Edits to a nanobody against a Nitrospirota dTTP/UTP pyrophosphatase

The surface covered by the binder lay on a dTTP/UTP pyrophosphatase from Nitrospirota and drew on helix and loop residues from both ends of the sequence shown. All structures and binding effects described here were inferred by computation, and none was observed in an experiment.

Target sequence: MPDPHLILASSSPRRKELLTLLGLSFEIISPAINEEVLGQETPVNHVRRLALEKAKSVASHYPDSLVIGSDTVIELDGQILGKPADLEDAHHMLTGLRGRCHLVHTGLALIAKAKELRETYVETVKVWVKNFSNTDMQAYLKTQDSLGKAGAYSIQGEGAHLIEKIEGDYPSVVGLPLSKTAQLLEQAGIDFPMKAEKIYRTKPYANWKDFS

Starting nanobody (VHH), 126 residues: QVQLVESGGGSVQAGGSLRLSCAASGNDEIIIHAGWFRQAPGKEREGVAALFTTDSSSYYADSVKGRFTVSLDNAKNTVYLQMNSLKPEDTALYYCAAGFYIVPGGGLKSSDYEYWGQGTQVTVSA

The predicted pose of the binder on its target:
């Protein structure tokens, strides 16, 4: 009862999973915002703005709550890669990523209107894609796991085998910069039982050790 | 290492109830999911129920849906299996299992789990 009401302004199952690892109770409220890229904004500025707008849209209705917003984009050659329209589009996206490095940007916002708290953060992770064969491409596309995923893959899905390595924060590629989230929540006075250090040591995703 | 100790097994008449307990101890590893499995004589071990701590989801084999309930007491680090409306075909050795990784699917496969208890016998008389 003395702890402030915590809200995750996201419907992402992966962000729910990550935040739950901290041992916190929280409510999920799905934000309703326009996610279009504005004018000339960079991918980093886009993801920062969307994380903040998601948190603000919920916080306006819950001024006594701590609200977390987040957004994730994939950047290749200065462009944001969205979800493929079909398997042909997924093939095109994966061809562009093959044998190259791209960036994953994950924005984080924390708003507590009653405390006049407003923090934003962006974590950027470098991701190297294997120079996989056309056979590997076709086998992956046949799974249809590329559909519904930005850049036609996810690090936790069937496409994880296409990834050679990452440089940066694994939870941020999944969907939330968990260490930074814990830090901001602690600074906001949240006391919670599971330290982020322990989560990062035990790595409770099966392939996390492969990308460390 | 994690140690899992089952209790609550025994003999019961058909239509009766039993509650199995699985107490976890032994280290500071994070248990992400817990499962109950059973093995009847001459049969392969099969998944019965599973619980994921990350989102409180529970999953059941079709043969036990509506009769069995899996639950967790975080304060006691104990997983329970409430078994109601027991049938003779529920007779088996019941195992508790614990996993440290978030996995896709329902958690009813043996390969989803890293640690296993010794088992507790449930016998249901006609």

Residues are numbered sequentially along each chain, with no antibody numbering scheme. Every edit was made in the binder, and each round was built on and compared with the incumbent, the best design up to that point. The first incumbent was the starting nanobody, which could not be placed on the target with confidence.

Round 1. T53E added a negative charge to CDR2, and Y101F removed the hydroxyl from a CDR3 tyrosine. Neither original residue had known target contacts. For binding to the target, the pair was predicted to be harmful. The variant's placement was also uncertain, so no contact could explain the decline.

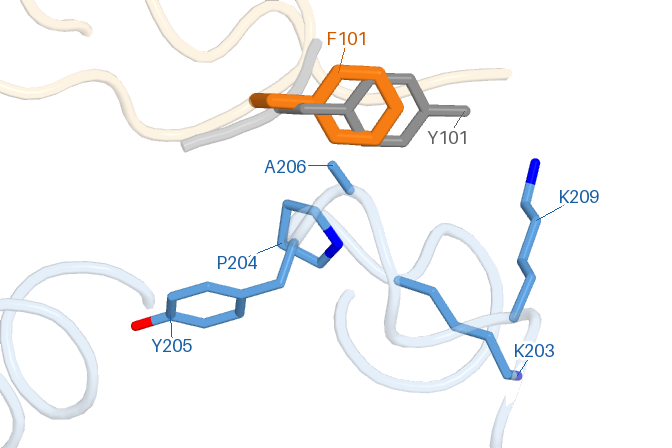
Binder edit Y101F near target K203, P204, Y205, A206 and K209, with the old side chain in gray, the new one in orange and target residues in blue. Only one of the repeated predictions is pictured each time, with dashes for its possible hydrogen bonds; some don't hold up in repeat predictions, and the text doesn't count them.

Round 2. I30F in CDR1 and I102F in CDR3 replaced two branched aliphatic side chains, neither with an established partner, by aromatic rings. Benchmarked against the incumbent, the variant ranked about equally for predicted binding. The added hydrophobic bulk brought no dependable binding mode, and the starting design was retained.

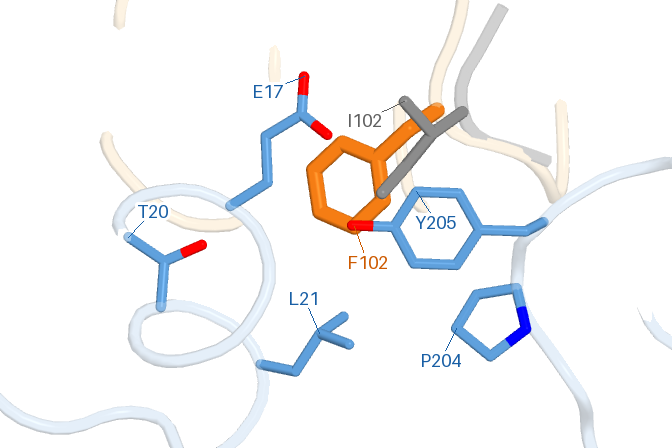
Binder edit I102F with target E17, T20, L21, P204 and Y205.

Round 3. I30A shortened a CDR1 side chain, and D55N neutralized a CDR2 aspartate while preserving its size. What the old residues touched was unknown. As a variant of the incumbent, this design was a weaker binder in the prediction. Its position remained unresolved, and the effects of the two edits could not be separated.

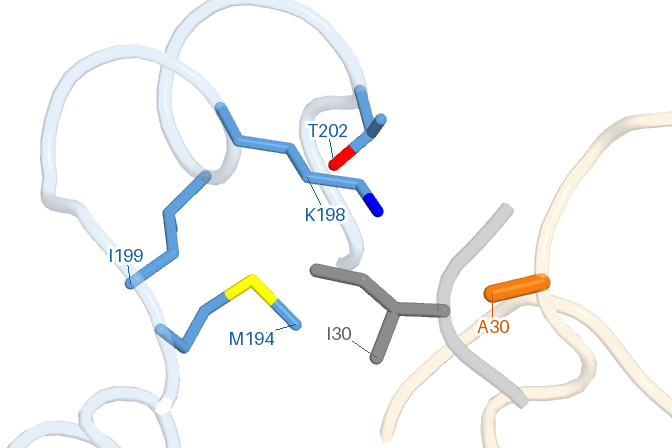
Binder edit I30A with target M194, K198, I199 and T202.

Round 4. T54I made a CDR2 threonine nonpolar, while F100D exchanged a CDR3 ring for a short acid. Neither starting residue had assignable contacts. Carrying both edits, the binder was expected to be weaker than the incumbent. No reliable interface emerged to show why.

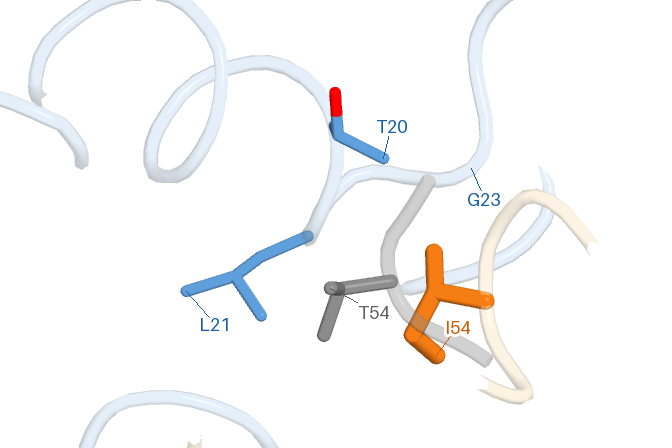
Binder edit T54I with target T20, L21 and G23, the old binder laid onto the new pose.

Round 5. D55R reversed a charge in CDR2, and Y101N put a small amide in place of the CDR3 tyrosine, both at positions without defined partners. The combination was computed to harm binding. With the variant's orientation in doubt too, neither the charge reversal nor the missing ring could be blamed.

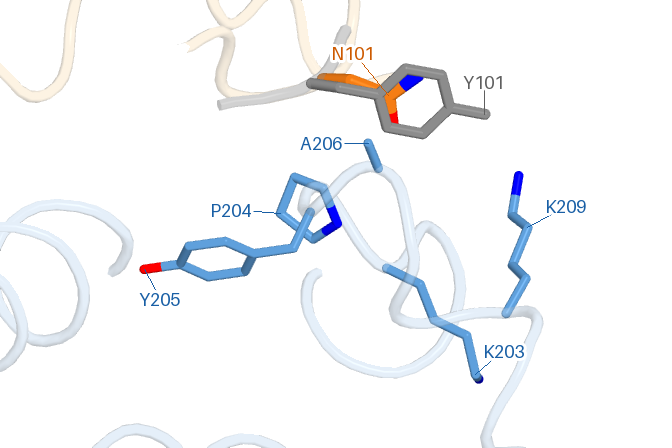
Binder edit Y101N with target K203, P204, Y205, A206 and K209.

Round 6. D28T removed an acid from CDR1, and Y101L made the CDR3 position aliphatic while keeping it hydrophobic. The old side chains had no trustworthy contacts. Against the incumbent, the variant ranked lower for modelled binding. It found no convincing placement, leaving the cause open.

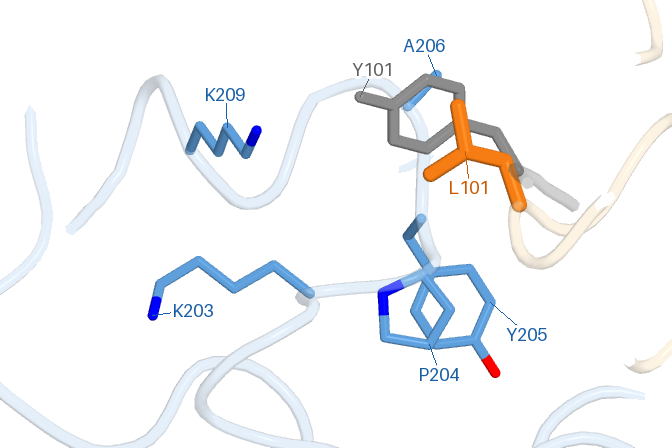
Binder edit Y101L with target K203, P204, Y205, A206 and K209.

Round 7. I32G deleted a CDR1 side chain, and I102Y put a larger, more polar ring into CDR3. Neither isoleucine had been located against the target. The resulting design was predicted to be a weaker binder. Glycine can loosen a loop and tyrosine needs room, but the model was too uncertain to support either explanation.

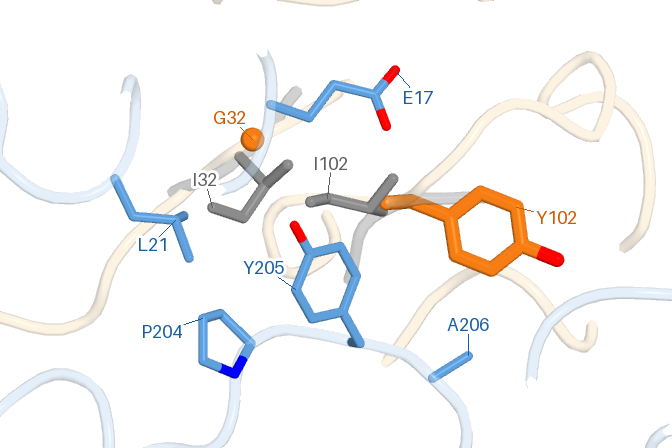
Binder edits I102Y and I32G with target E17, L21, P204, Y205 and A206.

Round 8. D28N in CDR1 and D55I in CDR2 removed two acids, while F100Q and Y101K replaced adjacent CDR3 rings with flexible polar chains. The original contacts were undefined. Carrying these edits, the binder was expected to hold the target less well than the incumbent. The new contacts were equally unclear, and no single edit could be held responsible.

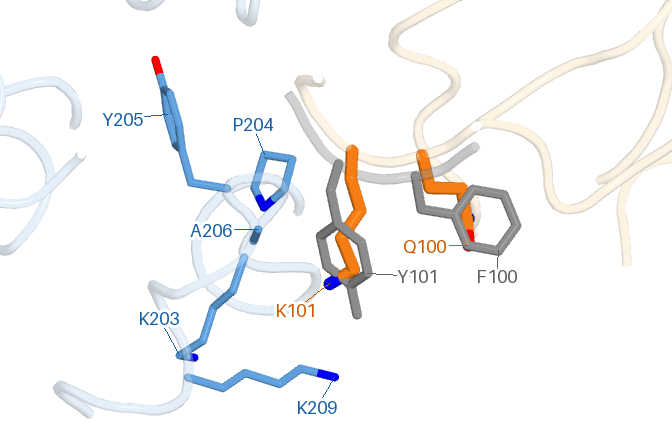
Binder edits Y101K and F100Q with target K203, P204, Y205, A206 and K209.

Round 9. T54S and D55S placed two serines in CDR2, alongside F100H and I102L in CDR3, all at positions with unknown partners. For predicted binding, the set was detrimental. The variant settled on no credible pose that might explain this, and the starting design remained the incumbent.

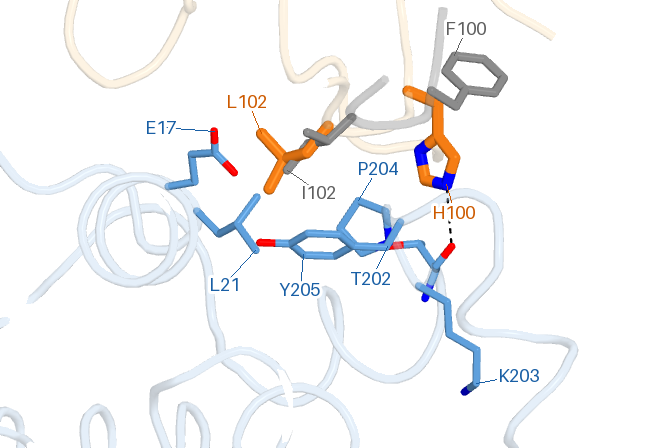
Binder edits I102L and F100H with target E17, L21, T202, K203, P204 and Y205.

Round 10. I30A in CDR1 was combined with F100Q in CDR3, replacing two hydrophobic residues that had no established contacts. Benchmarked against the incumbent, the variant ranked far higher for predicted binding and took its place. An interface could now be read: binder A30 rested against target T202, while binder Q100 only grazed target P204. Removing bulk may have let the loops settle against the target's C-terminal stretch. Each edit had appeared in a poorer variant with other companions (rounds 3 and 8), so the credit belonged to the pair.

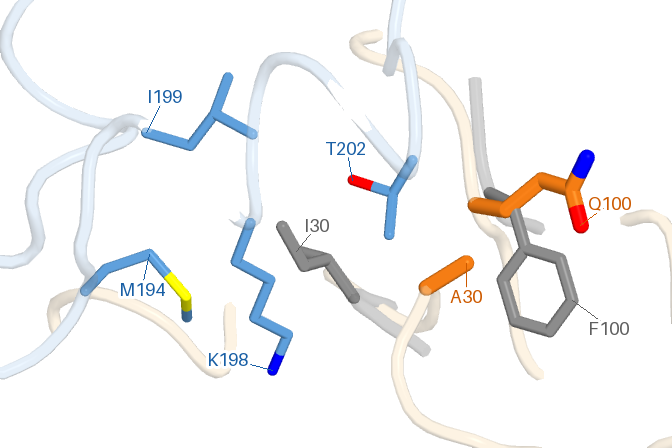
Binder edits I30A and F100Q with target M194, K198, I199 and T202.

Round 11. T54H enlarged a CDR2 residue that had brushed target T20, L21 and G23. V103L lengthened a CDR3 residue with no persistent target contact. As a variant of the incumbent, this was a weaker binder by computation. Binder H54 lay against target T20 and L21, and L103 stayed off the surface. Binder A30 gained contact with target M194 and a backbone hydrogen bond to T202, and binder I32 reached target P204. However, binder E29 lost its salt bridge to target R201, and binder D55 left target T20. The binder seemed to have shifted, perhaps giving up more than it gained.

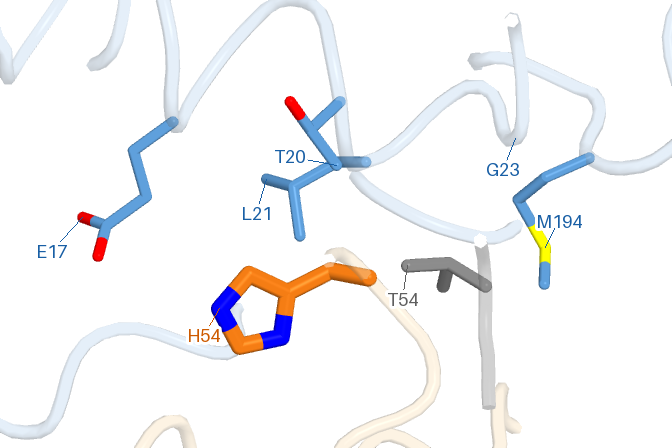
Binder edit T54H with target E17, T20, L21, G23 and M194.

Round 12. T54H was paired with P104K, which swapped a rigid CDR3 proline for a flexible, positively charged lysine. Binder T54 had skimmed target T20, L21 and G23, while P104 had no regular partner. Carrying both edits, the binder was expected to be far weaker than the incumbent. It could no longer be placed reliably, so contacts offered no explanation.

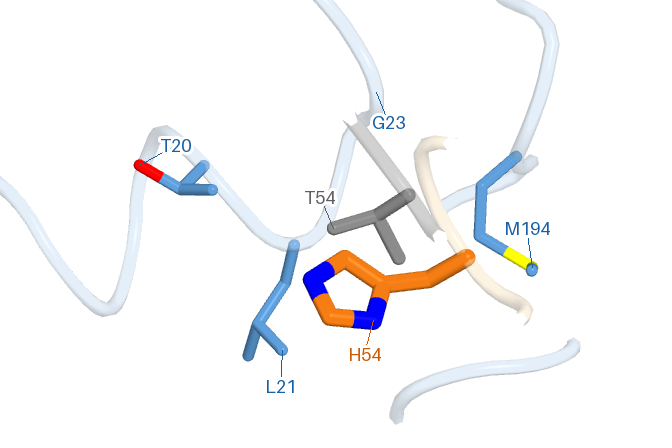
Binder edit T54H with target T20, L21, G23 and M194.

Round 13. D55E lengthened the CDR2 acid that lay against target T20. In CDR3, Q100W enlarged a residue that grazed target P204, Y101I removed a ring resting on target P204, Y205 and A206, and P104E altered a position without stable contacts. The set was predicted to be very harmful to binding, and the pose became uncertain. Losing the tyrosine's broad contact was a plausible cause, as was restoring bulk at position 100, but neither was tested alone.

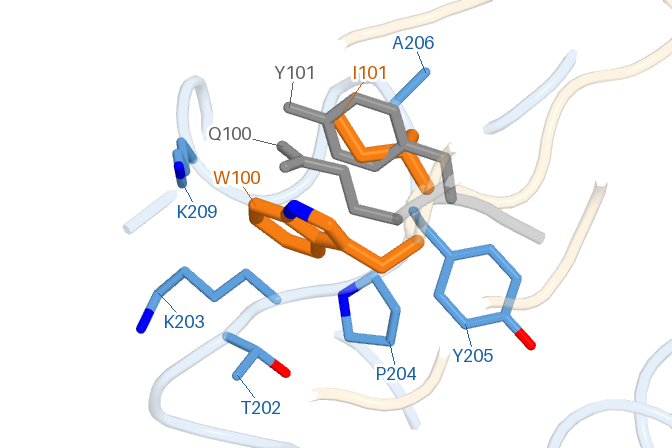
Binder edits Y101I and Q100W with target T202, K203, P204, Y205, A206 and K209.

Round 14. Y101S and V103A shrank two CDR3 side chains. The tyrosine had covered target P204, Y205 and A206, whereas the valine had no consistent contact. Against the incumbent, the variant ranked far lower for modelled binding and had no dependable placement. Aromatic rings stack well on proline, and serine offers no such face. That made Y101S the likelier cause, although V103A could have affected the loop's shape.

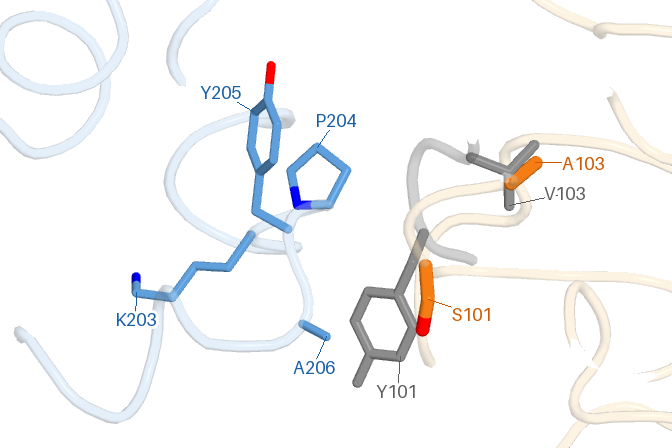
Binder edits Y101S and V103A with target K203, P204, Y205 and A206, the variant laid onto the earlier design's pose.

Round 15. E29Y in CDR1 accompanied Y101N in CDR3. Binder E29 had formed a salt bridge with target R201, lain against K198 and T202, and hydrogen-bonded through its backbone to K198. Binder Y101 had rested on target P204, Y205 and A206. The variant was predicted to be a far weaker binder, and its position was unresolved. It had probably lost two anchors at once, since tyrosine cannot supply the acid's charge and asparagine has no ring.

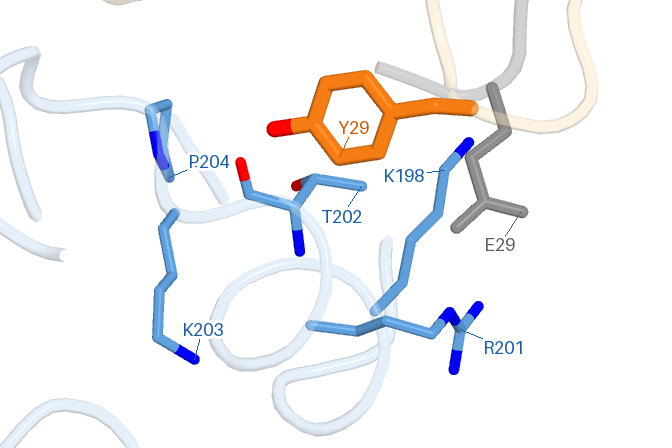
Binder edit E29Y with target K198, R201, T202, K203 and P204, the variant laid onto the earlier design's pose.

Round 16. T54H and D55N in CDR2 were joined by I102V and P104K in CDR3. Binder T54 had lightly met target T20, L21 and G23, and D55 had leaned on T20. Binder I102 had contacted target E17, L21 and Y205 and shared a backbone-to-backbone hydrogen bond with P204, while P104 had no lasting partner. Carrying these edits, the binder was expected to be stronger, and it became the incumbent. Binder H54 hydrogen-bonded to the backbone of target L21 and lay against L21 and M194. Binder N55 sat by target G23, and the unedited F52 now met target T20 and L21. Binder V102 kept the isoleucine's interactions and added packing against target P204, while K104 only brushed target E17. The variant differed from round 12 solely by D55N and I102V, so one or both reversed that result, perhaps by letting the loops seat more closely around target L21.

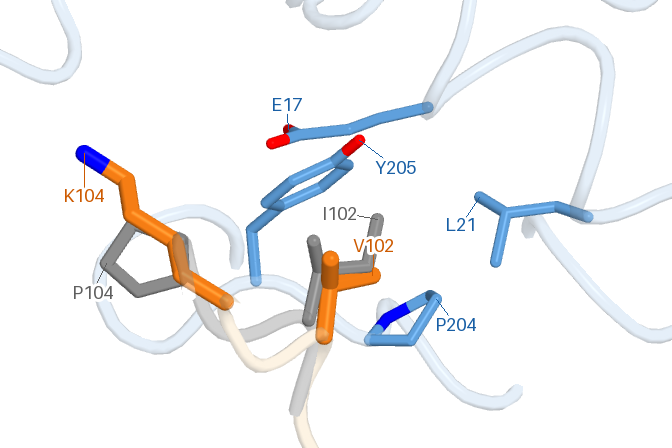
Binder edits I102V and P104K with target E17, L21, P204 and Y205.

Round 17. H33Y and A34F enlarged two adjacent CDR1 residues, neither of which had sustained contact with the target. For binding, the pair was predicted to be beneficial, and it was carried forward. Neither new ring engaged the target, and the only added contact was packing of binder E29 against its salt-bridge partner, target R201. The rings may have supported the loops from within the nanobody, but the contacts explained little of the gain.

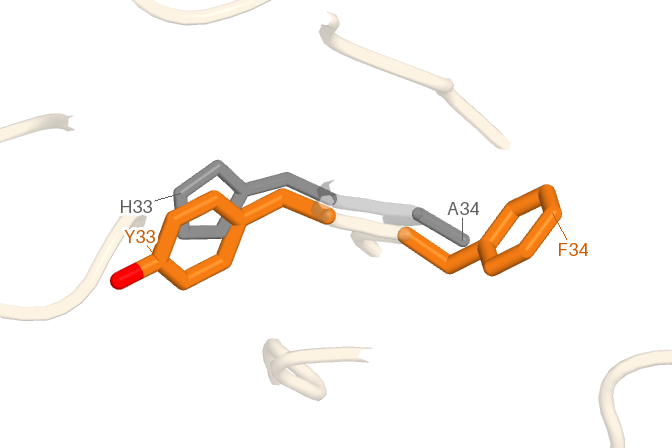
Binder edits H33Y and A34F, with no target residue close enough to be drawn.

Round 18. D28T in CDR1 and G99H in CDR3 altered positions without steady partners. H54P replaced the CDR2 histidine that contacted target L21 and M194 and hydrogen-bonded to the L21 backbone, and Y101L replaced the ring lying on target P204, Y205 and A206. Benchmarked against the incumbent, the variant ranked far lower for predicted binding. Binder P54 and L101 kept the same neighbors, and T28 and H99 made no regular contacts, but the hydrogen bond was gone, as proline has no donor. Binder V102 also lost target L21, although binder I32 gained target P204. A looser hold around L21 and the missing ring may both have contributed.

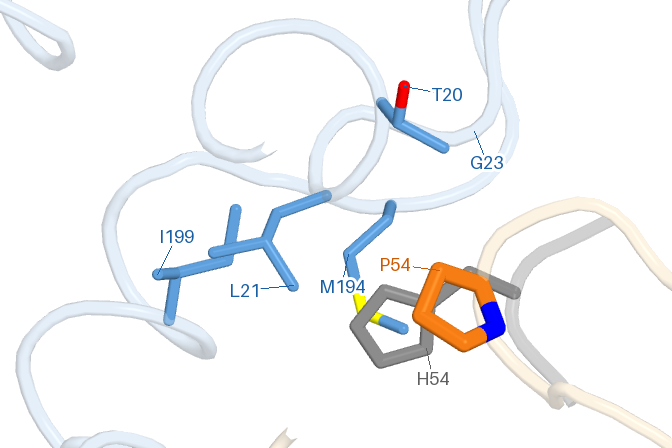
Binder edit H54P with target T20, L21, G23, M194 and I199.

The best design overall came from round 17 and carried I30A, H33Y, A34F, T54H, D55N, F100Q, I102V and P104K. Its predicted binding was far better than that of the start, and its interface was modelled with confidence.

Final sequence: QVQLVESGGGSVQAGGSLRLSCAASGNDEAIIYFGWFRQAPGKEREGVAALFTHNSSSYYADSVKGRFTVSLDNAKNTVYLQMNSLKPEDTALYYCAAGQYVVKGGGLKSSDYEYWGQGTQVTVSA

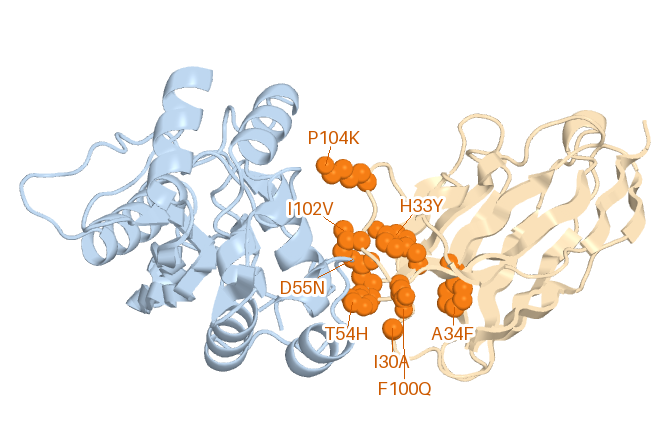
The whole final complex, with the target in pale blue, the binder in pale orange and the side chains that differ from the start as orange spheres.

The predictions favored a binder that bridged the target's helix at E17 to L21 and its C-terminal stretch at R201 to A206. On the C-terminal side, they favored an acid at binder position 29 to pair with target R201, a small residue at 30 against target T202, and tyrosine at 101 across target P204, Y205 and A206. Valine at binder position 102 linked the two regions, contacting target E17, L21, P204 and Y205 while bonding backbone to backbone with P204. Around target T20, L21, G23 and M194, the preferred binder residues were phenylalanine at 52, a hydrogen-bonding histidine at 54 and a neutral asparagine at 55. Away from the main contacts, glutamine at 100 and aromatic residues at 33 and 34 accompanied predicted gains.

The predictions argued against replacing binder Y101, since every variant that did so fared worse, though always alongside other edits. With the same caveat, they discouraged removing the acid at 29, putting proline at 54 or restoring a bulky ring at 100. They also favored judging edits in combination: histidine at 54 improved predicted binding only in the design that also carried N55, V102 and K104.